Client: Which surface of the target does this minibinder cover?

Consultant: An exposed strand edge of the quinol monooxygenase YgiN, with the neighboring sheet face and a flanking helix.

Client: Here is the target: MNGIALEQKDKGVGKVVYMHRYEVIPEKLAKYQKLATQEARRAVNEDDGVLGMFVTAEHDAPNVIHTMEIYRDREAFEKYQASEACQTYMMEVMPMFSMTHMVENMPGNIVLSDKGIHKRLVTKD

And the starting binder: MLTEEQVEEVKAELKELARLFLADIMDPSDPLTAEYDDEGDFRLRWESPDGKRLDIFVAVKVE

The two are predicted to dock like this:
């Protein structure tokens, strides 16, 4: 029997980054902001491998929201996405959006310095 | 928990991250500032000379 050597070539030194653009229904904006910042804080503090979350508003159109989610690796992203907390949060906020758009950044396309940002964002000093 | 030096290092890293991933929205050369508030949250403000501005809340893992 011929064996096939399975080689794990690349250990995924880059972070996984997802970016979204949402347009929030104006009447829902205040509640969205509260829920989004609460979940961002909870996730980075409680879910392993969730490294950071940005919630960005345009000043003159604050219902236009840009988010950026930073994960240690794809496994951490998939675990968060499957989590009950994430699913509950998403079910609550999804009805607040009138438009969505997502941009995925995979490890091979990430410009981030794993050593610098990773060390600062995930380790104490 | 963060020292003043650590806060400035994190601010710089967050600004670089914002420039990398939000450049489709703002010109990377436009003024970008960062604050660390007394609740332990980081916030960035990115403003162009023509008045376009992003207000950014950041939750980041601290150990």
């Amino acid at each position: 029997m011929n064996g096939i050597a399975l080689e794990q070539k690349d250990k995924g030194v880059g972070k996984v980054v997802y970016m979204h653009r949402y347009e929030v229904i104006p009447e829902k904006l205040a509640k969205y902001q509260k829920l989004a910042t609460q979940e961002a804080r909870r996730a980075v503090n409680e879910d392993d491998g969730v490294l950071g979350m940005f919630v960005t508003a345009e000043h003159d159109a604050p219902n236009v929201i840009h988010t950026m989610e930073i994960y240690r690796d794809r496994e951490a992203f998939e675990k968060y996405q499957a989590s009950e907390a994430c699913q509950t949060y998403m079910m609550e906020v999804m009805p607040m959006f009138s438009m969505t758009h997502m941009v995925e950044n995979m490890p091979g396309n990430i410009v981030l310095s794993d050593k610098g940002i990773h060390k600062r964002l995930v380790t104490k000093d | 928990m963060l020292t003043e030096e650590q806060v400035e290092e994190v601010k710089a890293e967050l600004k670089e991250l914002a420039r990398l991933f939000l450049a489709d929205i703002m010109d990377p050369s436009d003024p970008l500032t960062a604050e660390y508030d007394d609740e332990g949250d980081f916030r960035l403000r990115w403003e162009s000379p023509d008045g376009k501005r992003l207000d950014i809340f950041v939750a980041v893992k601290v150990e």

How do they meet?

Consultant: The binder's third strand pairs with the target backbone between Leu51 and His59, while its first helix covers target Phe54, Met68 and Ile70. All structures and binding changes here are computed, not measured. Each variant builds on the incumbent, the best design so far, and its mutations carry forward only if it outperforms that design.

Client: What does Leu14Tyr/Leu17Met do?

Consultant: It underperforms badly in silico. Both binder leucines, in the first helix, rest on target Phe54, and Leu17 also meets target Ile70. The variant has no reliable placement, perhaps because the replacements fit this hydrophobic patch poorly.

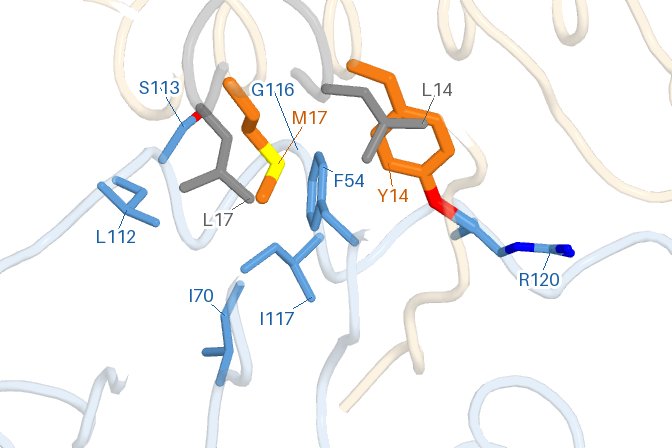
Leu14Tyr/Leu17Met near target Phe54 and Ile70, with old side chains gray, new ones orange and target residues blue. Here and below, any dashes link polar atoms that lie close in one sampled model; the description keeps to bonds found in a majority of the models.

Client: And Glu9Val/Glu63Met?

Consultant: It is computed to be strongly unfavorable. The binder's helical Glu9 has no lasting target contact, and its terminal Glu63 only grazes target Lys124 and Asp125. These contacts don't explain why the docking becomes uncertain.

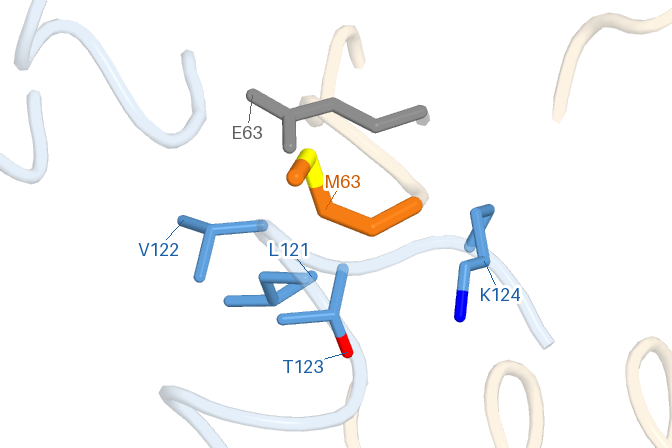
Glu63Met, overlaid on the earlier pose, near target Thr123 and Lys124.

Client: How about Gln6Arg/Glu13Trp?

Consultant: This underperforms by a wide margin in silico. In the binder helix, Gln6 brushes target Lys124 and Glu13 forms a salt bridge with target Arg120. Tryptophan cannot supply that charge pairing, which may be why no convincing complex emerges.

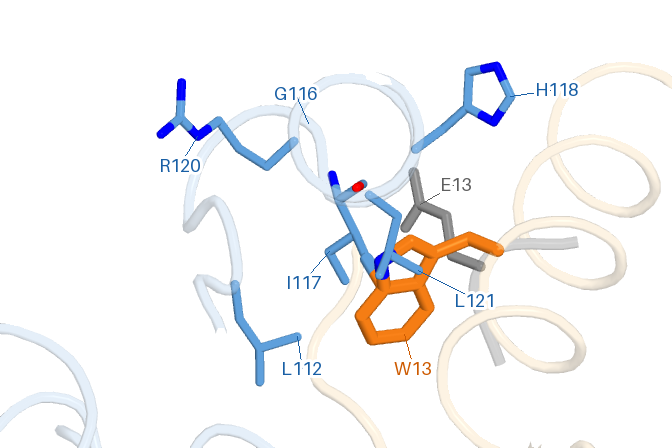
Glu13Trp beside target Ile117, His118 and Arg120.

Client: What happens with Arg53Glu/Phe57His?

Consultant: The pair is computed to be very unfavorable. On the binder's third strand, Arg53 hydrogen-bonds to target His59, and Phe57 lies against target Thr37, Arg41 and Val55. Polar histidine may replace that ring poorly, but either mutation could account for the variant's uncertain placement.

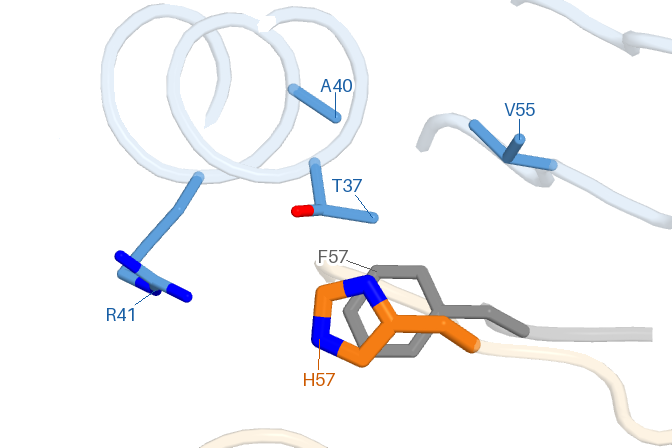
Phe57His among target Thr37, Arg41 and Val55.

Client: And Leu17Ala/Asp41Glu?

Consultant: It underperforms severely in silico, with no dependable pose. Alanine removes most of the binder side chain that reaches target Phe54 and Ile70. Binder Asp41, on the second strand, pairs with target Arg41; glutamate keeps the charge but may misplace it.

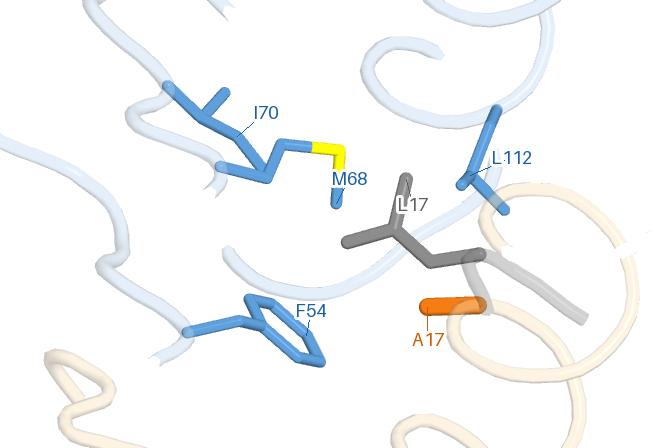
Leu17Ala near target Phe54, Met68 and Ile70.

Client: What about Gln6Glu/Glu63Gln?

Consultant: It is computed to be unfavorable. Binder residue 6 shifts its faint contact from target Lys124 to Arg120, and binder Gln63 settles against target Thr123. Binder Glu13 and Leu14 gain contacts with target Ile117, and binder Arg43 no longer sits near the like-charged target Arg41. These apparent gains leave the result unexplained.

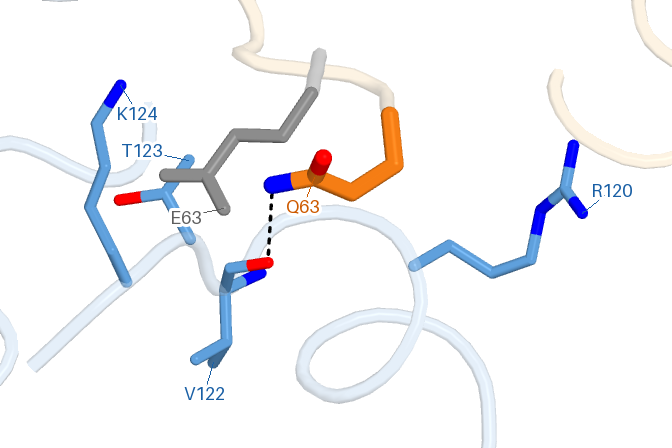
Glu63Gln beside target Thr123 and Lys124.

Client: How does Leu54Tyr/Ala59His fare?

Consultant: In silico it underperforms heavily and cannot be placed with confidence. On the binder's pairing strand, Leu54 touches target Thr56 and Glu58, while Ala59 tucks against Ala40 and Val44 of the target helix. A ring could crowd either site.

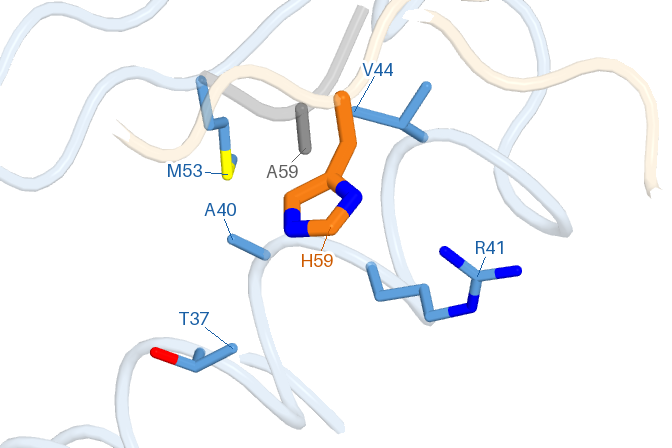
Ala59His near target Ala40, Val44 and Met53.

Client: And Ile25Tyr/Gly51Lys?

Consultant: It underperforms in silico. In the binder helix, Tyr25 keeps isoleucine's contact with target His66 and adds a hydrogen bond to it. Binder Lys51, on the third strand, skims target His59 and Asp60, where glycine skims only Asp60. The contacts offer no clear cause.

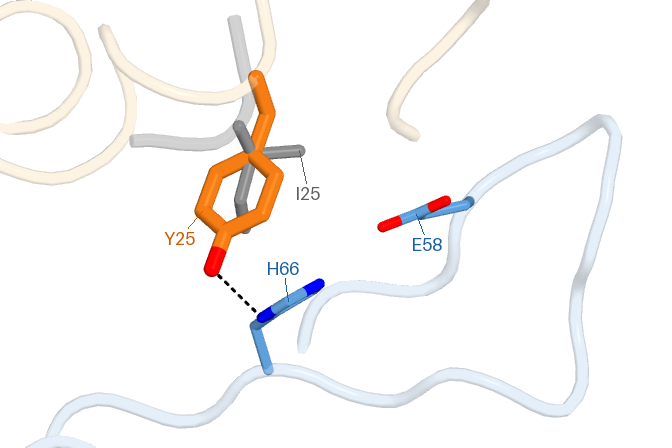
Ile25Tyr beside target Glu58 and His66.

Client: What comes of Leu14Val/Arg53Ile?

Consultant: It outperforms in silico and becomes the incumbent. Binder Val14 still meets target Phe54. Binder Ile53 loses arginine's side-chain hydrogen bond to target His59 but keeps the backbone bond and packing. Beta-branched isoleucine may steady the strand, though neither mutation can be credited alone.

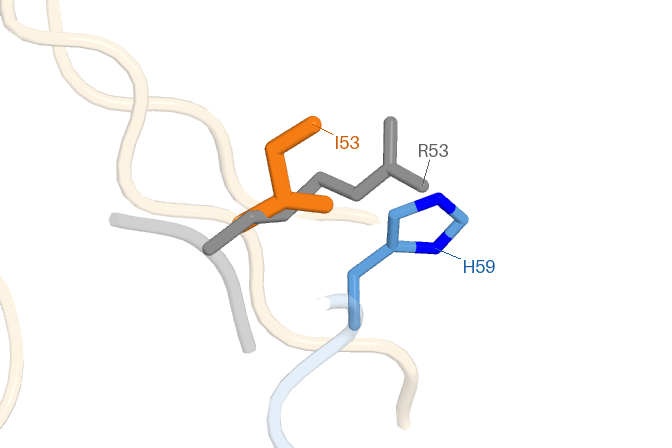
Arg53Ile beside target His59.

Client: And Leu54Met/Val60Thr?

Consultant: This is computed to be favorable, so both mutations join the incumbent. Binder Met54 retains leucine's contacts with target Thr56 and Glu58. Further along the strand, binder Thr60 hydrogen-bonds to the backbone of target Leu51, which valine only grazes. Binder Asp55 gains packing against target His59, while binder Phe57 loses side-chain contact with target Val55. The new hydroxyl may secure the strand's end, but its effect isn't isolated.

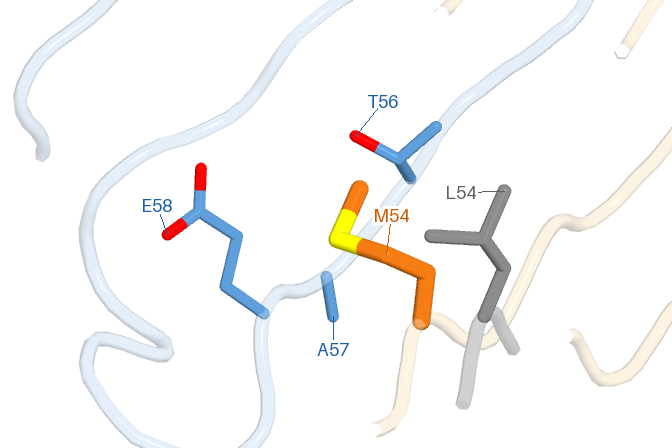
Leu54Met near target Thr56, Ala57 and Glu58.

Client: What does Phe21Leu/Val58Ala do?

Consultant: It underperforms sharply in silico. In the incumbent, helical Phe21 covers target Met68, and Val58 on the strand covers target Phe54. Shrinking both plausibly hollows out the hydrophobic interface, and the docking becomes unreliable.

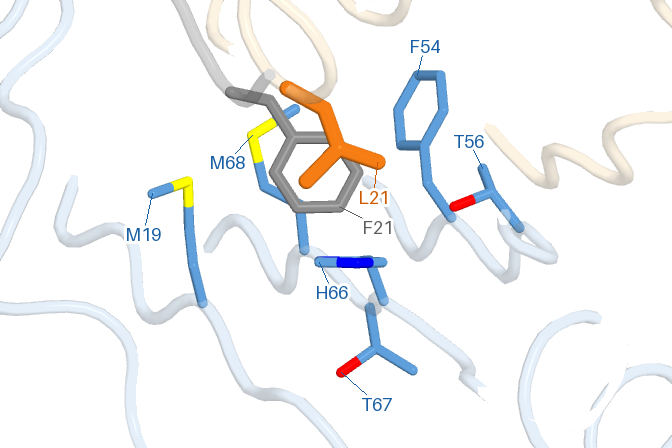
Phe21Leu near target Met19, Phe54 and Met68.

Client: How about Lys52Arg/Ala59Val?

Consultant: It is computed to be highly unfavorable, with no trustworthy complex. Binder Lys52, on the third strand, has no persistent target partner. Suspicion therefore falls on binder Val59, whose branches may not fit against target Ala40 and Val44.

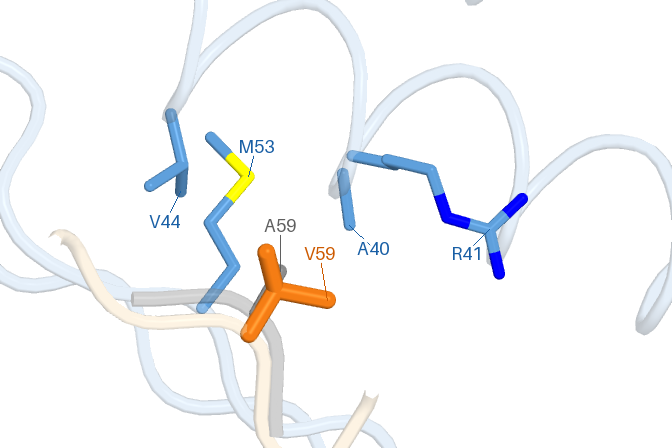
Ala59Val among target Ala40, Arg41 and Val44.

Client: And Leu20Ala/Ala59Val?

Consultant: This greatly underperforms in silico, again without a settled pose. The binder's helical Leu20 only brushes target Ile110. Crowding at binder position 59 would fit both valine variants and the histidine one, although each carries another mutation.

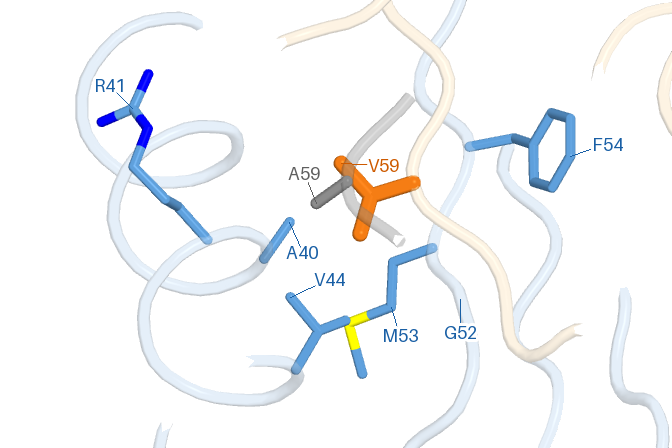
Ala59Val, overlaid on the earlier pose, near target Ala40, Val44 and Met53.

Client: What about Ile53Lys/Phe57Asn?

Consultant: The combination is computed to be markedly unfavorable. Binder Ile53 leans on target His59, and binder Phe57 on target Thr37. The starting binder docks with a positive residue at 53, so losing the aromatic ring seems the likelier reason this variant's placement is doubtful.

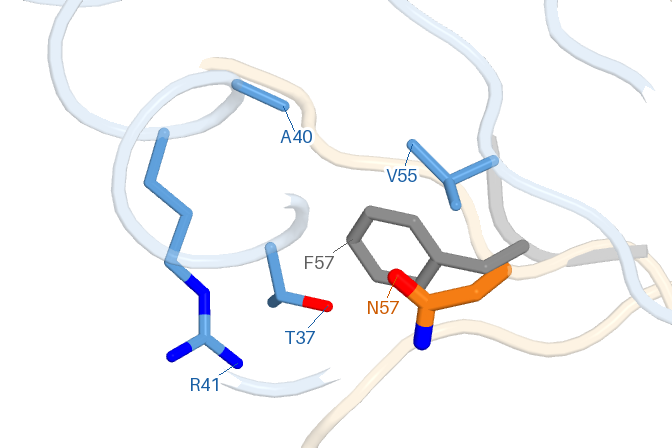
Phe57Asn near target Thr37, Arg41 and Val55.

Client: How does Glu9Tyr/Glu63Gln compare?

Consultant: It underperforms drastically in silico. Neither glutamate holds a steady target contact in the incumbent, so the interface doesn't explain the loss of a credible pose. The binder's reduced negative charge is one possibility.

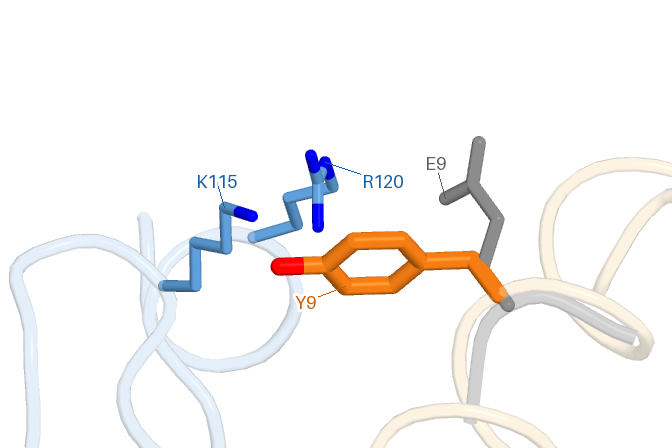
Glu9Tyr, overlaid on the earlier pose, near target Lys115 and Arg120.

Client: And Leu17Phe/Lys61Asp?

Consultant: It is computed to be deeply unfavorable, and its docking is unresolved. Binder Leu17 nestles among target Phe54, Ile70 and Ile117, where phenylalanine may be too bulky. Lys61, in the binder's tail, hydrogen-bonds to the backbone of target Val44 and Asp47; short, negative aspartate cannot donate those bonds.

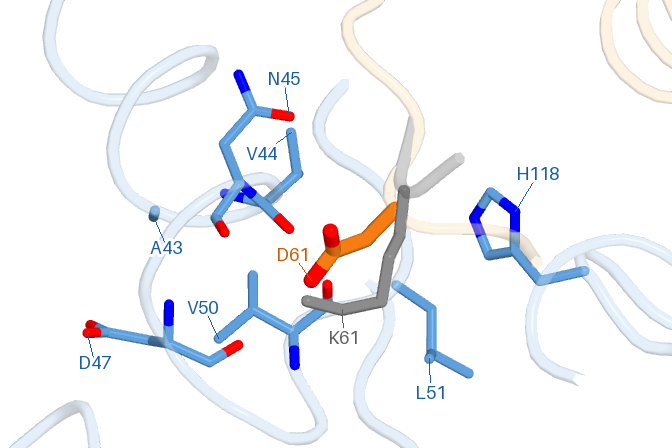
Lys61Asp, overlaid on the earlier pose, near target Val44, Asp47 and Leu51.

Client: What happens with Ala18Arg/Leu20Val?

Consultant: In silico it underperforms by a long way, with no reliable arrangement. Binder Ala18 and Leu20 lightly touch target Phe54 and Ile110, respectively. Arginine may push charge into a hydrophobic region, and valine may weaken the binder helix.

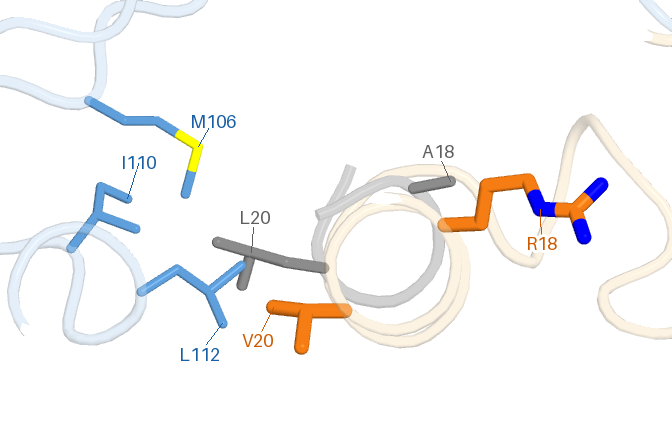
Ala18Arg/Leu20Val near target Met106, Ile110 and Leu112.

Client: And Ile53Phe/Ile56Leu?

Consultant: It is computed to be strongly unfavorable. Binder Ile53 contacts target His59, and binder Ile56 sits on target Phe54 and Thr56. Both replacements stay hydrophobic yet give no assured pose, suggesting that shape or strand preference matters here.

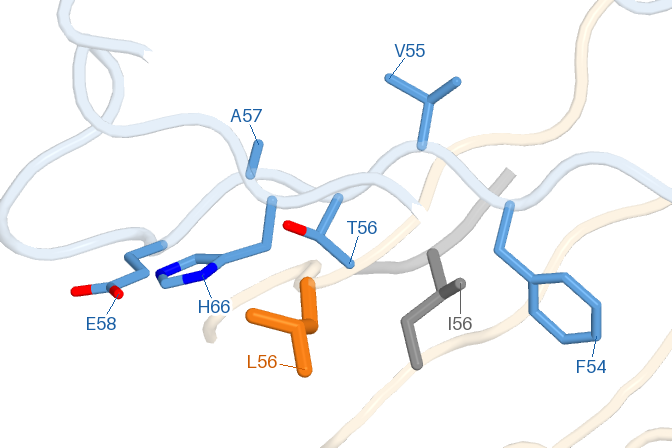
Ile56Leu, overlaid on the earlier pose, near target Phe54 and Thr56.

Client: Which design comes out best overall?

Consultant: The one carrying Leu14Val/Arg53Ile/Leu54Met/Val60Thr, which far outperforms the start in silico and has a confidently predicted interface: MLTEEQVEEVKAEVKELARLFLADIMDPSDPLTAEYDDEGDFRLRWESPDGKIMDIFVATKVE

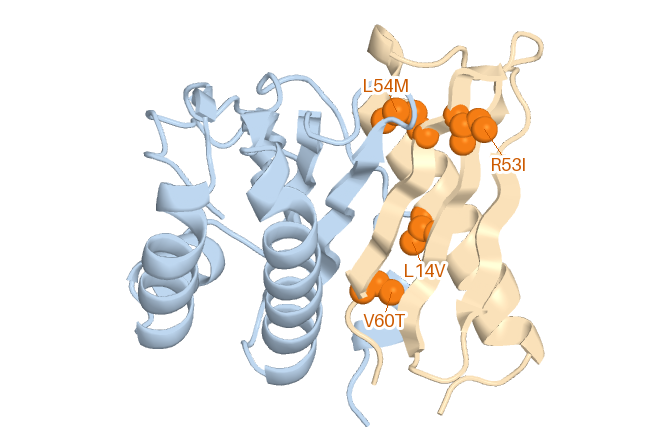
The final complex, with the target pale blue, the binder pale orange and the side chains changed from the start as orange spheres.

Client: So what does this target want from a binder?

Consultant: The predictions favor a strand whose residues 53, 55, 57 and 59, followed by Lys61, pair with the target backbone. Along it they favor isoleucine at 53 and 56, methionine at 54, phenylalanine at 57 and a small alanine at 59 facing the target helix. Binder Thr60 and Lys61 supply side-chain hydrogen bonds to the target backbone.

Over target Phe54, Met68 and Ile70, they favor closely fitted hydrophobic side chains: binder Val14, Leu17, Phe21, Ile56 and Val58. At the rim, binder Glu13 meets target Ile117 and His118, binder Ile25 meets target His66, and binder Asp41 pairs with target Arg41.

In the binder, they disfavor enlarging 59, making 57 polar, reshaping 17, shrinking 21 and 58 together, reversing the charge at 61, or replacing the outlying glutamates. Because the mutations all come in pairs, each single-position preference remains an inference.